User: The target is a penicillinase repressor from Cellvibrionales, possibly just one domain of it, and the binder is an 80-residue minibinder.

Target: MANTKLPELSKAEFSLLHVLWKKQPLSVREIHERLDNDWAYTTTKTVLDRLVSKNMLHREAMHGVNVYRPAIGRAAGLAHWVRFIADKVFELEPAEVVNLFAKRKTYNDEEIAELRALLAEDEKSRKE

Starting binder: NEDEDENEFDEEEMDQFIKQLVPYDKPFFRALLAVLRDYLKNGDFTTDREKKRGRRIRAFIRKAERVLKEADEEEKKAAQ

Modelled complex:
């Protein structure tokens, strides 16, 4: 039954999480440089701090500079999307679909393992 | 025939799913397309069920690429 839900985030807020899911921890400047958008630096900082207040990111100081890490796992969002794809596009078990993603090495072993665990837990909930 | 109606229903759900997913998680969506293309290239499509799956996946990819292209164009405009 335990299930991590993706919070309601704007498209821009989700883009910030995605940067950090790929590489963490990062400073505001590092995140800003990796976002391919037209935000001012101060806008990037404001949105990051807002995500901290929403418990979506952790902020800590390293050598006098604030750095950010994700507080929620990438796999929770992936599990939701993979379940739909497995049911409606492939008509395969979610585990088989995860195996297809694992073959491509797009996601690391930790992400794949977490995704498998979330989908197995979700499968039990759907049967109940 | 009801089989044809089932395909229409699935296509509408796919369209809604794609339009919902792309703005939220474009990098996952690109990874998904790569997975689907690999499946079509390497898959075994001998049974009628497998062939129908292949057709569904190809239809999904076409819709997905269209929506992704639109999303990329909107991001370019916003970046100006």

Where does the binder sit?

Reply: It covers a largely hydrophobic, helical surface that includes the target's W81, F84, I85, F90 and F101, bordered by charged residues such as R74, E91 and R104. All three binder helices reach it. Every structure and binding effect here is predicted; none is measured.

User: Take the starting binder as the template, meaning the best design so far. If Y24F/R53M were the only difference, would predicted binding remain the same?

Reply: No, it would decrease. In helix 1, F24 keeps the tyrosine's contact with the target's W81 and adds F14. In helix 3, however, methionine cannot make R53's hydrogen bonds to the target backbone at F90 and E91, a plausible cost.

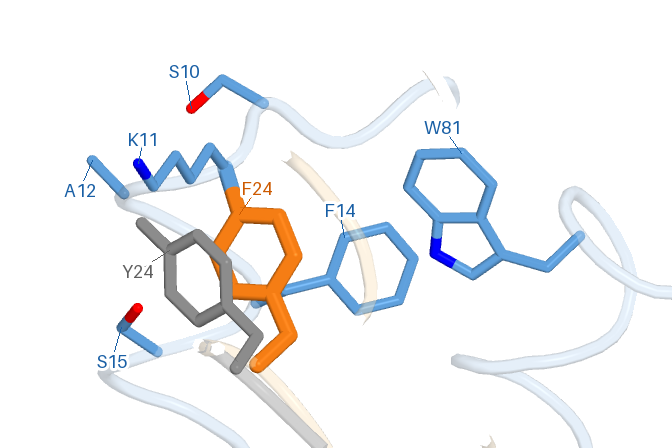
Y24F near the target's F14 and W81, with the old side chain gray, the new one orange and target residues blue. Each close-up shows one of several predicted models, with close polar atoms joined by dashes; the text counts only contacts that most of the models share.

User: Does Y24F/D25E/D44T retain, exceed or fall short of the template's predicted binding?

Reply: It falls far short, with no reliable pose. The binder's loop residue D25 normally pairs with the target's R74, while D44 has no steady contact. Such mild substitutions offer no clear explanation.

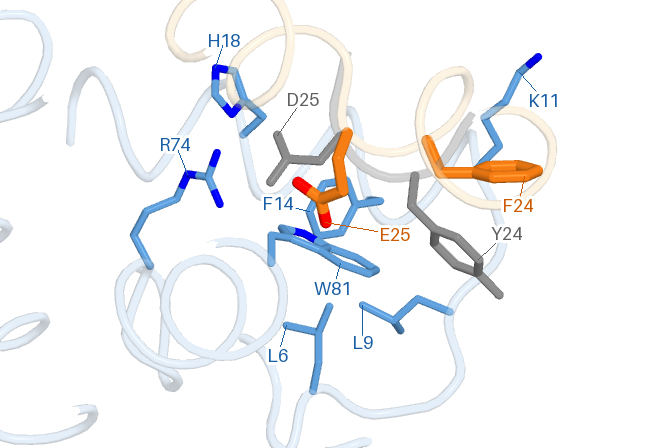
Y24F and D25E overlaid on the template's pose, near the target's F14, R74 and W81.

User: If the binder carried A34V/R53K/A78Q, would predicted binding get stronger?

Reply: No, it would weaken. V34 meets the target's R104 as alanine does, and position 78 stays off the interface. K53 keeps the backbone hydrogen bond to F90 but loses the one to E91, suggesting that lysine only partly replaces arginine's branched donor group.

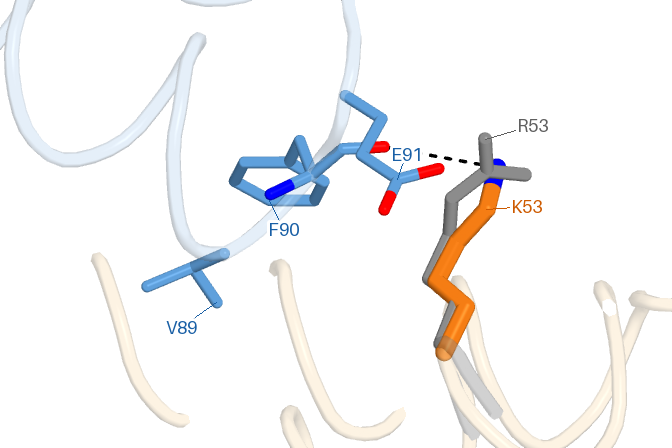
R53K beside the target's V89, F90 and E91.

User: Is predicted binding diminished in the D25S/V35E mutant?

Reply: Yes, greatly, and no dependable pose emerges. Serine cannot form D25's salt bridge with the target's R74. Glutamate puts a charge where helix 2's V35 nestles against L100, F101 and R104. Either could be responsible.

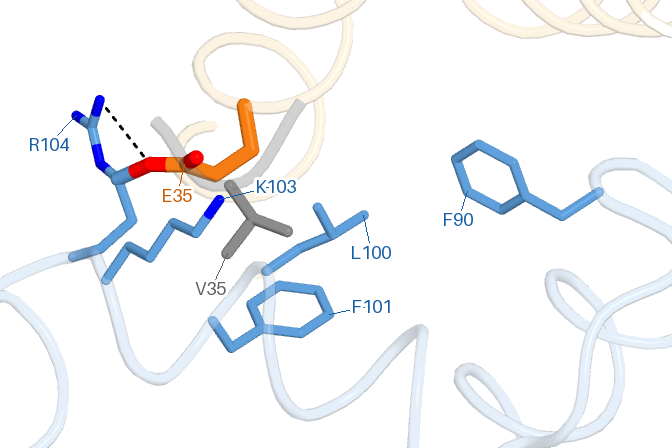
V35E among the target's F90, L100, F101 and R104.

User: Evaluate Q16R/P23L/Y24F: better, worse or equivalent?

Reply: A better binder in the prediction, and the new template. R16 gains a salt bridge with the target's E8, and L23 extends proline's K11 contact to F14. F24 now lies among F14, W21, G77, L78 and W81, and the backbones of both L23 and F24 hydrogen-bond to H18. Helix 1 seems better seated, though Y24F also appears in weaker mutants and cannot claim the gain alone.

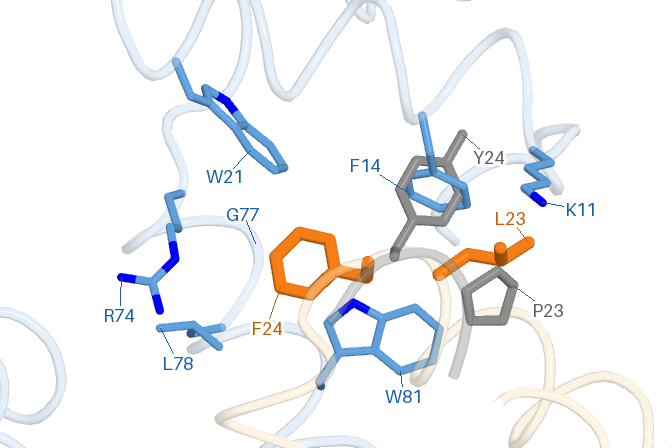
P23L and Y24F with the target's K11, F14, W21, L78 and W81.

User: With V35M/R56K, would predicted binding stay the same?

Reply: No, it would drop. M35 reaches the target's F90 but leaves R104. K56 only grazes K88, giving up arginine's salt bridge with E91 and its backbone hydrogen bonds to K88 and V89. Positive charge alone appears insufficient here.

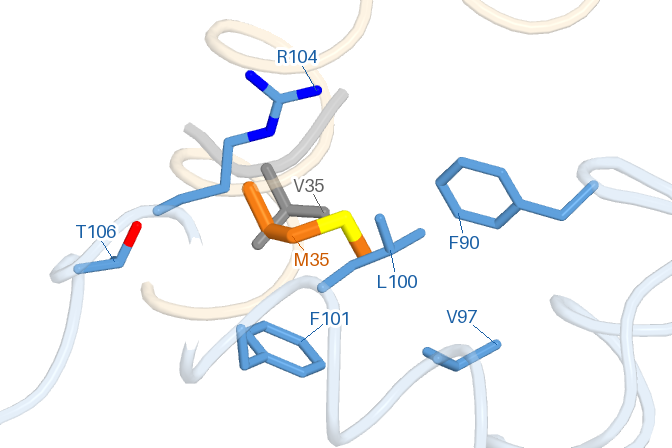
V35M near the target's F90, L100, F101 and R104.

User: Does F28W/L36G/D38E match the template's predicted binding, exceed it or fall short?

Reply: It falls short. The bulkier W28 keeps most of phenylalanine's hydrophobic partners but loses the target's I85. G36 nearly abandons F90, and glycine may also loosen helix 2. E38 preserves the salt bridge with R104.

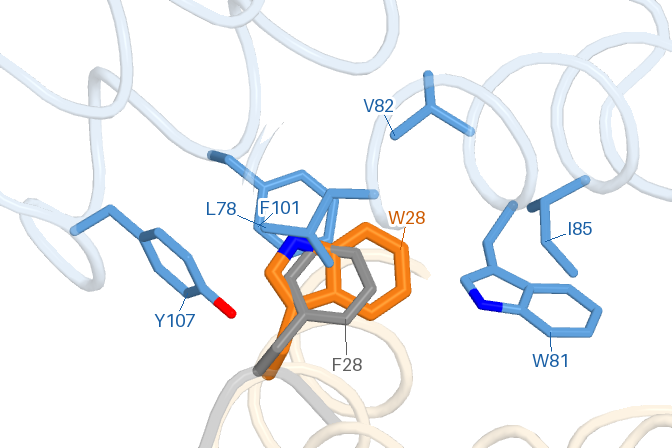
F28W with the target's L78, V82, I85 and F101.

User: Would L32I/D38Q strengthen predicted binding?

Reply: No, it would weaken it. I32, branched closer to the backbone than leucine, keeps the target's F101 but loses I85. Neutral Q38 cannot form the salt bridge with R104. Both packing and charge may contribute.

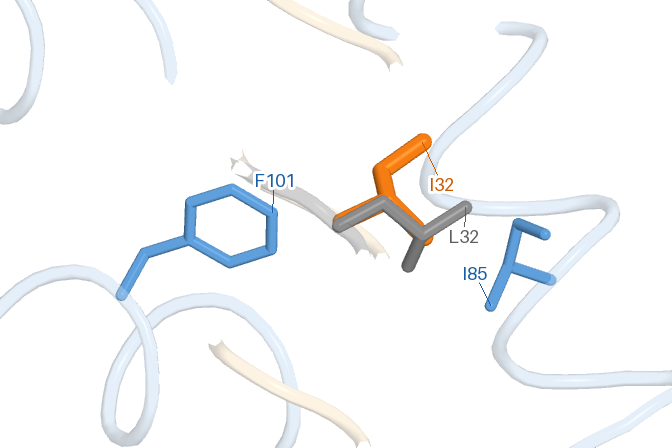
L32I beside the target's I85 and F101.

User: Does N7Q/L21V diminish predicted binding?

Reply: No, it is essentially undiminished, and the template stays. The binder's N7 only brushes the target's K88, so Q7 loses little by letting go. The smaller V21 still rests against W81.

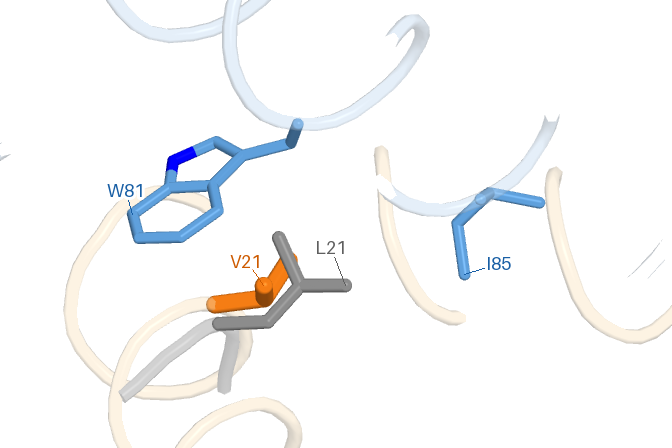
L21V beside the target's W81 and I85.

User: Is F9L/F17I better, worse or equivalent?

Reply: Better, as modelled, so it becomes the template. Loop residue L9 still touches the target's F84, and I17 keeps W81 and F84 while releasing I85. The binder's M14 now reaches F84, and its F60 reaches I85. Smaller side chains may let neighbours settle, but the contacts do not single out a cause.

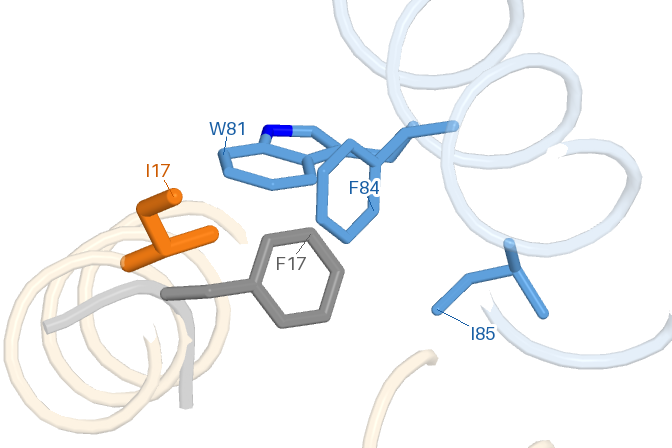
F17I with the target's W81, F84 and I85.

User: Would I17D/F24D/D25K leave predicted binding unchanged?

Reply: No, it would fall sharply, leaving the pose uncertain. Aspartates replace two hydrophobic residues that cover the target's W81, and lysine puts a positive charge opposite R74. Charge burial and repulsion are both likely penalties.

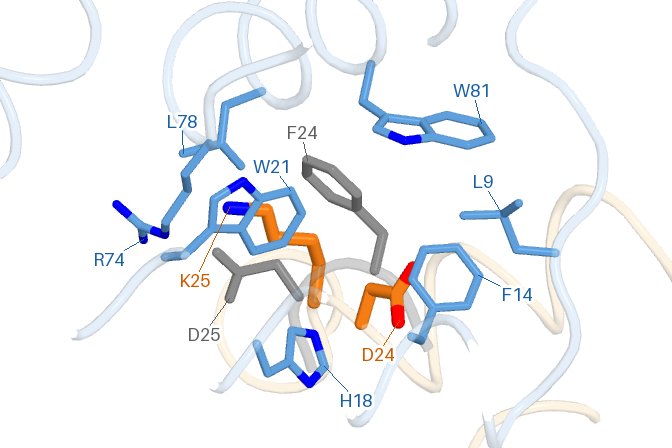
F24D and D25K overlaid on the template's pose, near the target's F14, R74 and W81.

User: Does D25E/R37K/R53M retain, exceed or fall short of the template's predicted binding?

Reply: It falls short. E25 still pairs with the target's R74, though it leaves L78, and position 37 makes no lasting contact. M53 again forfeits the backbone hydrogen bonds to F90 and E91, making it the leading suspect.

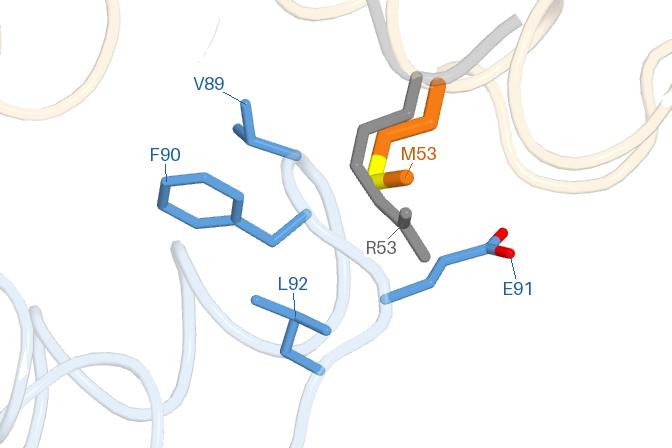
R53M beside the target's F90, E91 and L92.

User: If the binder carried D25E/P27Q/V35I, would predicted binding get stronger?

Reply: No, it would stay about the same, and the template stands. E25 keeps the target's R74 and hydrogen-bonds to Y107, Q27 touches T106, and I35 adds F90 to valine's partners. Extra contacts need not bring an advantage.

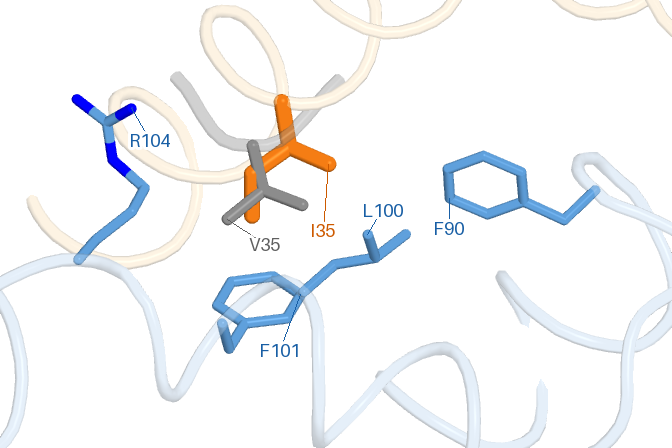
V35I among the target's F90, L100, F101 and R104.

User: Is predicted binding diminished by L21E/R56E?

Reply: Yes, severely. E21 still touches the target's W81 and even hydrogen-bonds to it, but brings charge to a hydrophobic patch. E56 loses arginine's hold on V89 and E91, and probably repels the latter.

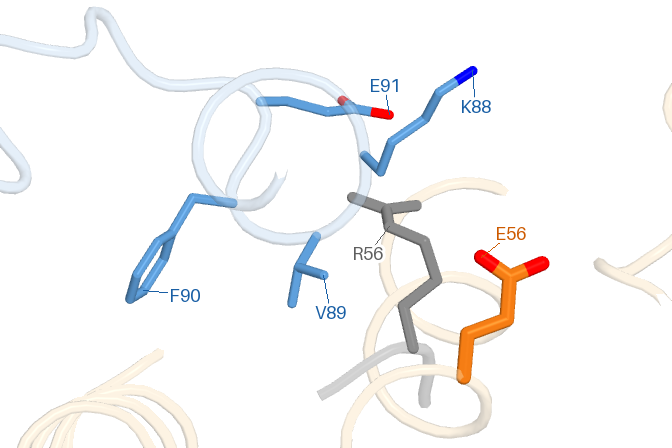
R56E near the target's K88, V89 and E91.

User: Evaluate Q20E/L32N/L36K against the template.

Reply: A far worse binder in the prediction, without a trustworthy pose. The binder's Q20 donates a hydrogen bond to the target's L9 backbone, which charged glutamate cannot do, and lies beside the acidic E8. N32 and K36 put polar groups where leucines cover I85, F101 and F90.

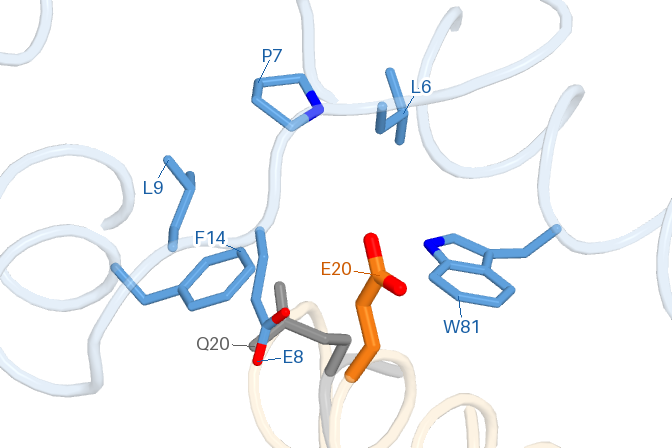
Q20E overlaid on the template's pose, near the target's E8, L9 and W81.

User: If I18A/P27Q were the only difference, would predicted binding remain the same?

Reply: No, it would increase, making this the template. Neither new residue steadily touches the target, and the old P27 only skims Y107. Elsewhere, the binder's L9 moves from F84 to K88, and R56 regains a hydrogen bond to the K88 backbone. The effect may be indirect, since the contacts explain little.

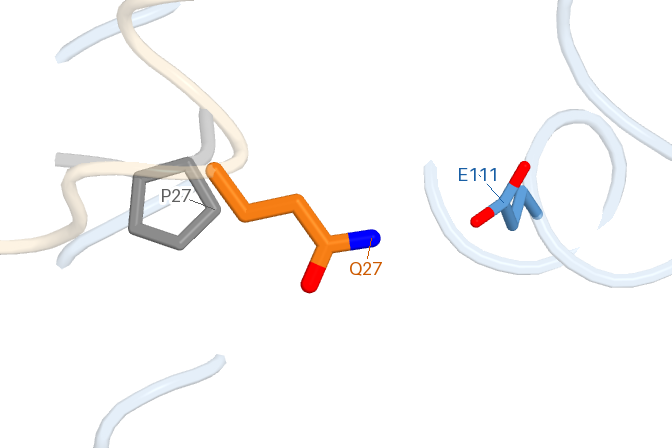
P27Q with the target's E111.

User: Does E6P/L9P/R49E hold, exceed or fall short of that predicted binding?

Reply: It falls short. Position 6 stays off the interface, and P9 still touches the target's K88. E49 replaces a faint contact with E91 by a like charge. Repulsion or a stiffened loop could matter, and the binder's R16 also loses E8.

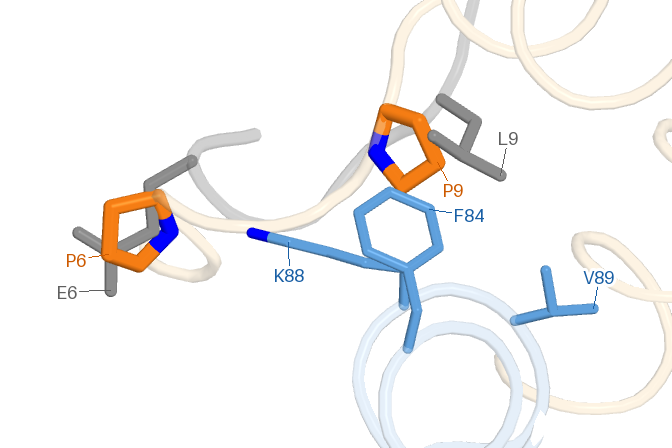
E6P and L9P with the target's F84, K88 and V89.

User: Would D25E/V35I/R49K make predicted binding stronger?

Reply: No, it would be about level, so the template is kept. E25 again holds the target's R74 and adds Y107, while I35 adds F90. K49 remains marginal near E91. All three preserve charge or hydrophobic character, which may explain the tolerance.

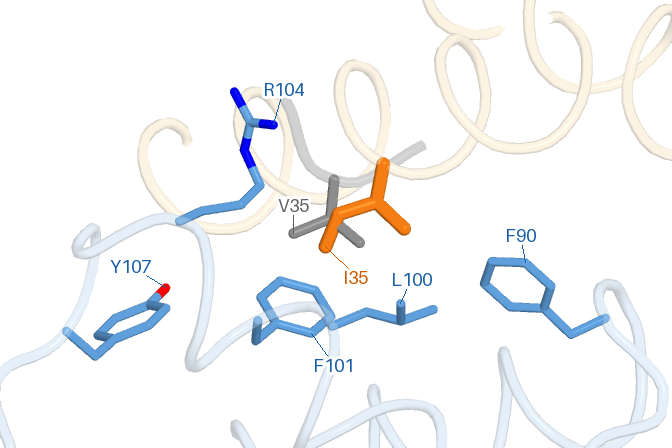
V35I with the target's F90, L100, F101 and R104.

User: Does R16Y/V35Y/D38Y diminish predicted binding?

Reply: Yes, drastically, and the model cannot place the binder with confidence. Tyrosines remove the charges facing the target's E8 and R104, and a large ring may crowd V35's space against L100 and F101.

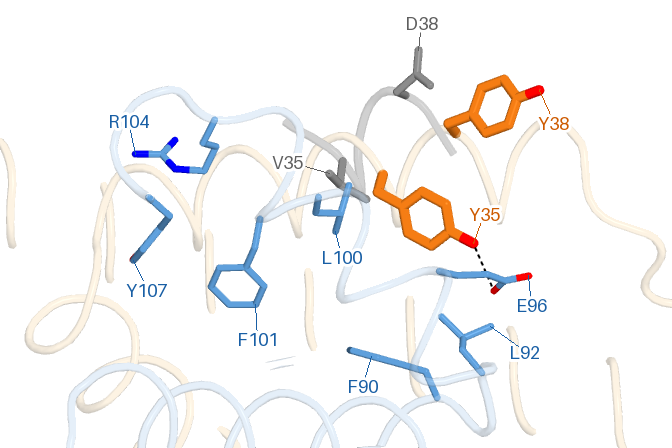
V35Y and D38Y near the target's L100, F101 and R104.

User: Which design is best overall?

Reply: The one carrying F9L/Q16R/F17I/I18A/P23L/Y24F/P27Q. It is predicted to bind far better than the starting binder, with a confidently modelled interface.

Final binder: NEDEDENELDEEEMDRIAKQLVLFDKQFFRALLAVLRDYLKNGDFTTDREKKRGRRIRAFIRKAERVLKEADEEEKKAAQ

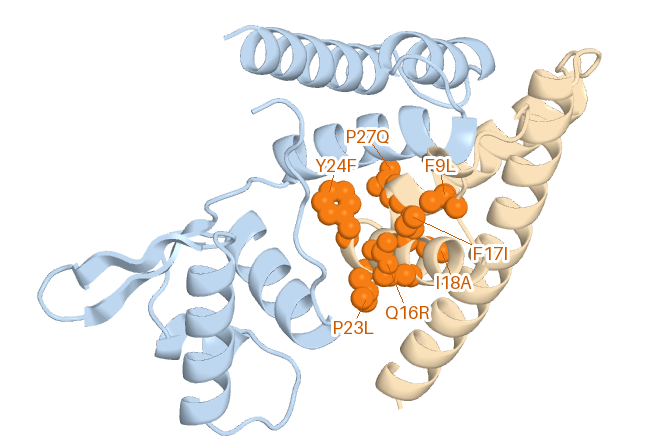
The final complex, with the target pale blue, the binder pale orange and side chains that differ from the start as orange spheres.

User: What does this target want from a binder?

Reply: The predictions favor a broad hydrophobic face with specific polar anchors, though substitutions come in groups, so single-position preferences are inferences.

On helix 1, they favor nonpolar residues at 17, 21, 23 and 24 over the target's F14, W81 and F84, with L23 and F24 accompanied by R16 near E8. Q20 supplies a hydrogen bond to the target backbone. On helix 2, they favor F28, L32, L36 and valine or isoleucine at 35, covering L78, I85, F90, L100 and F101.

Around that face, they favor acidic residues at binder positions 25 and 38, opposite R74 and R104. Helix 3 does best with arginines at 53 and 56, bonding to the target backbone from K88 to E91. Mutants with lysine at either position fare worse.

The predictions argue against charged or polar residues in the hydrophobic face, larger rings at 28 or 35, glycine at 36, and reversed charges opposite R74 or E91.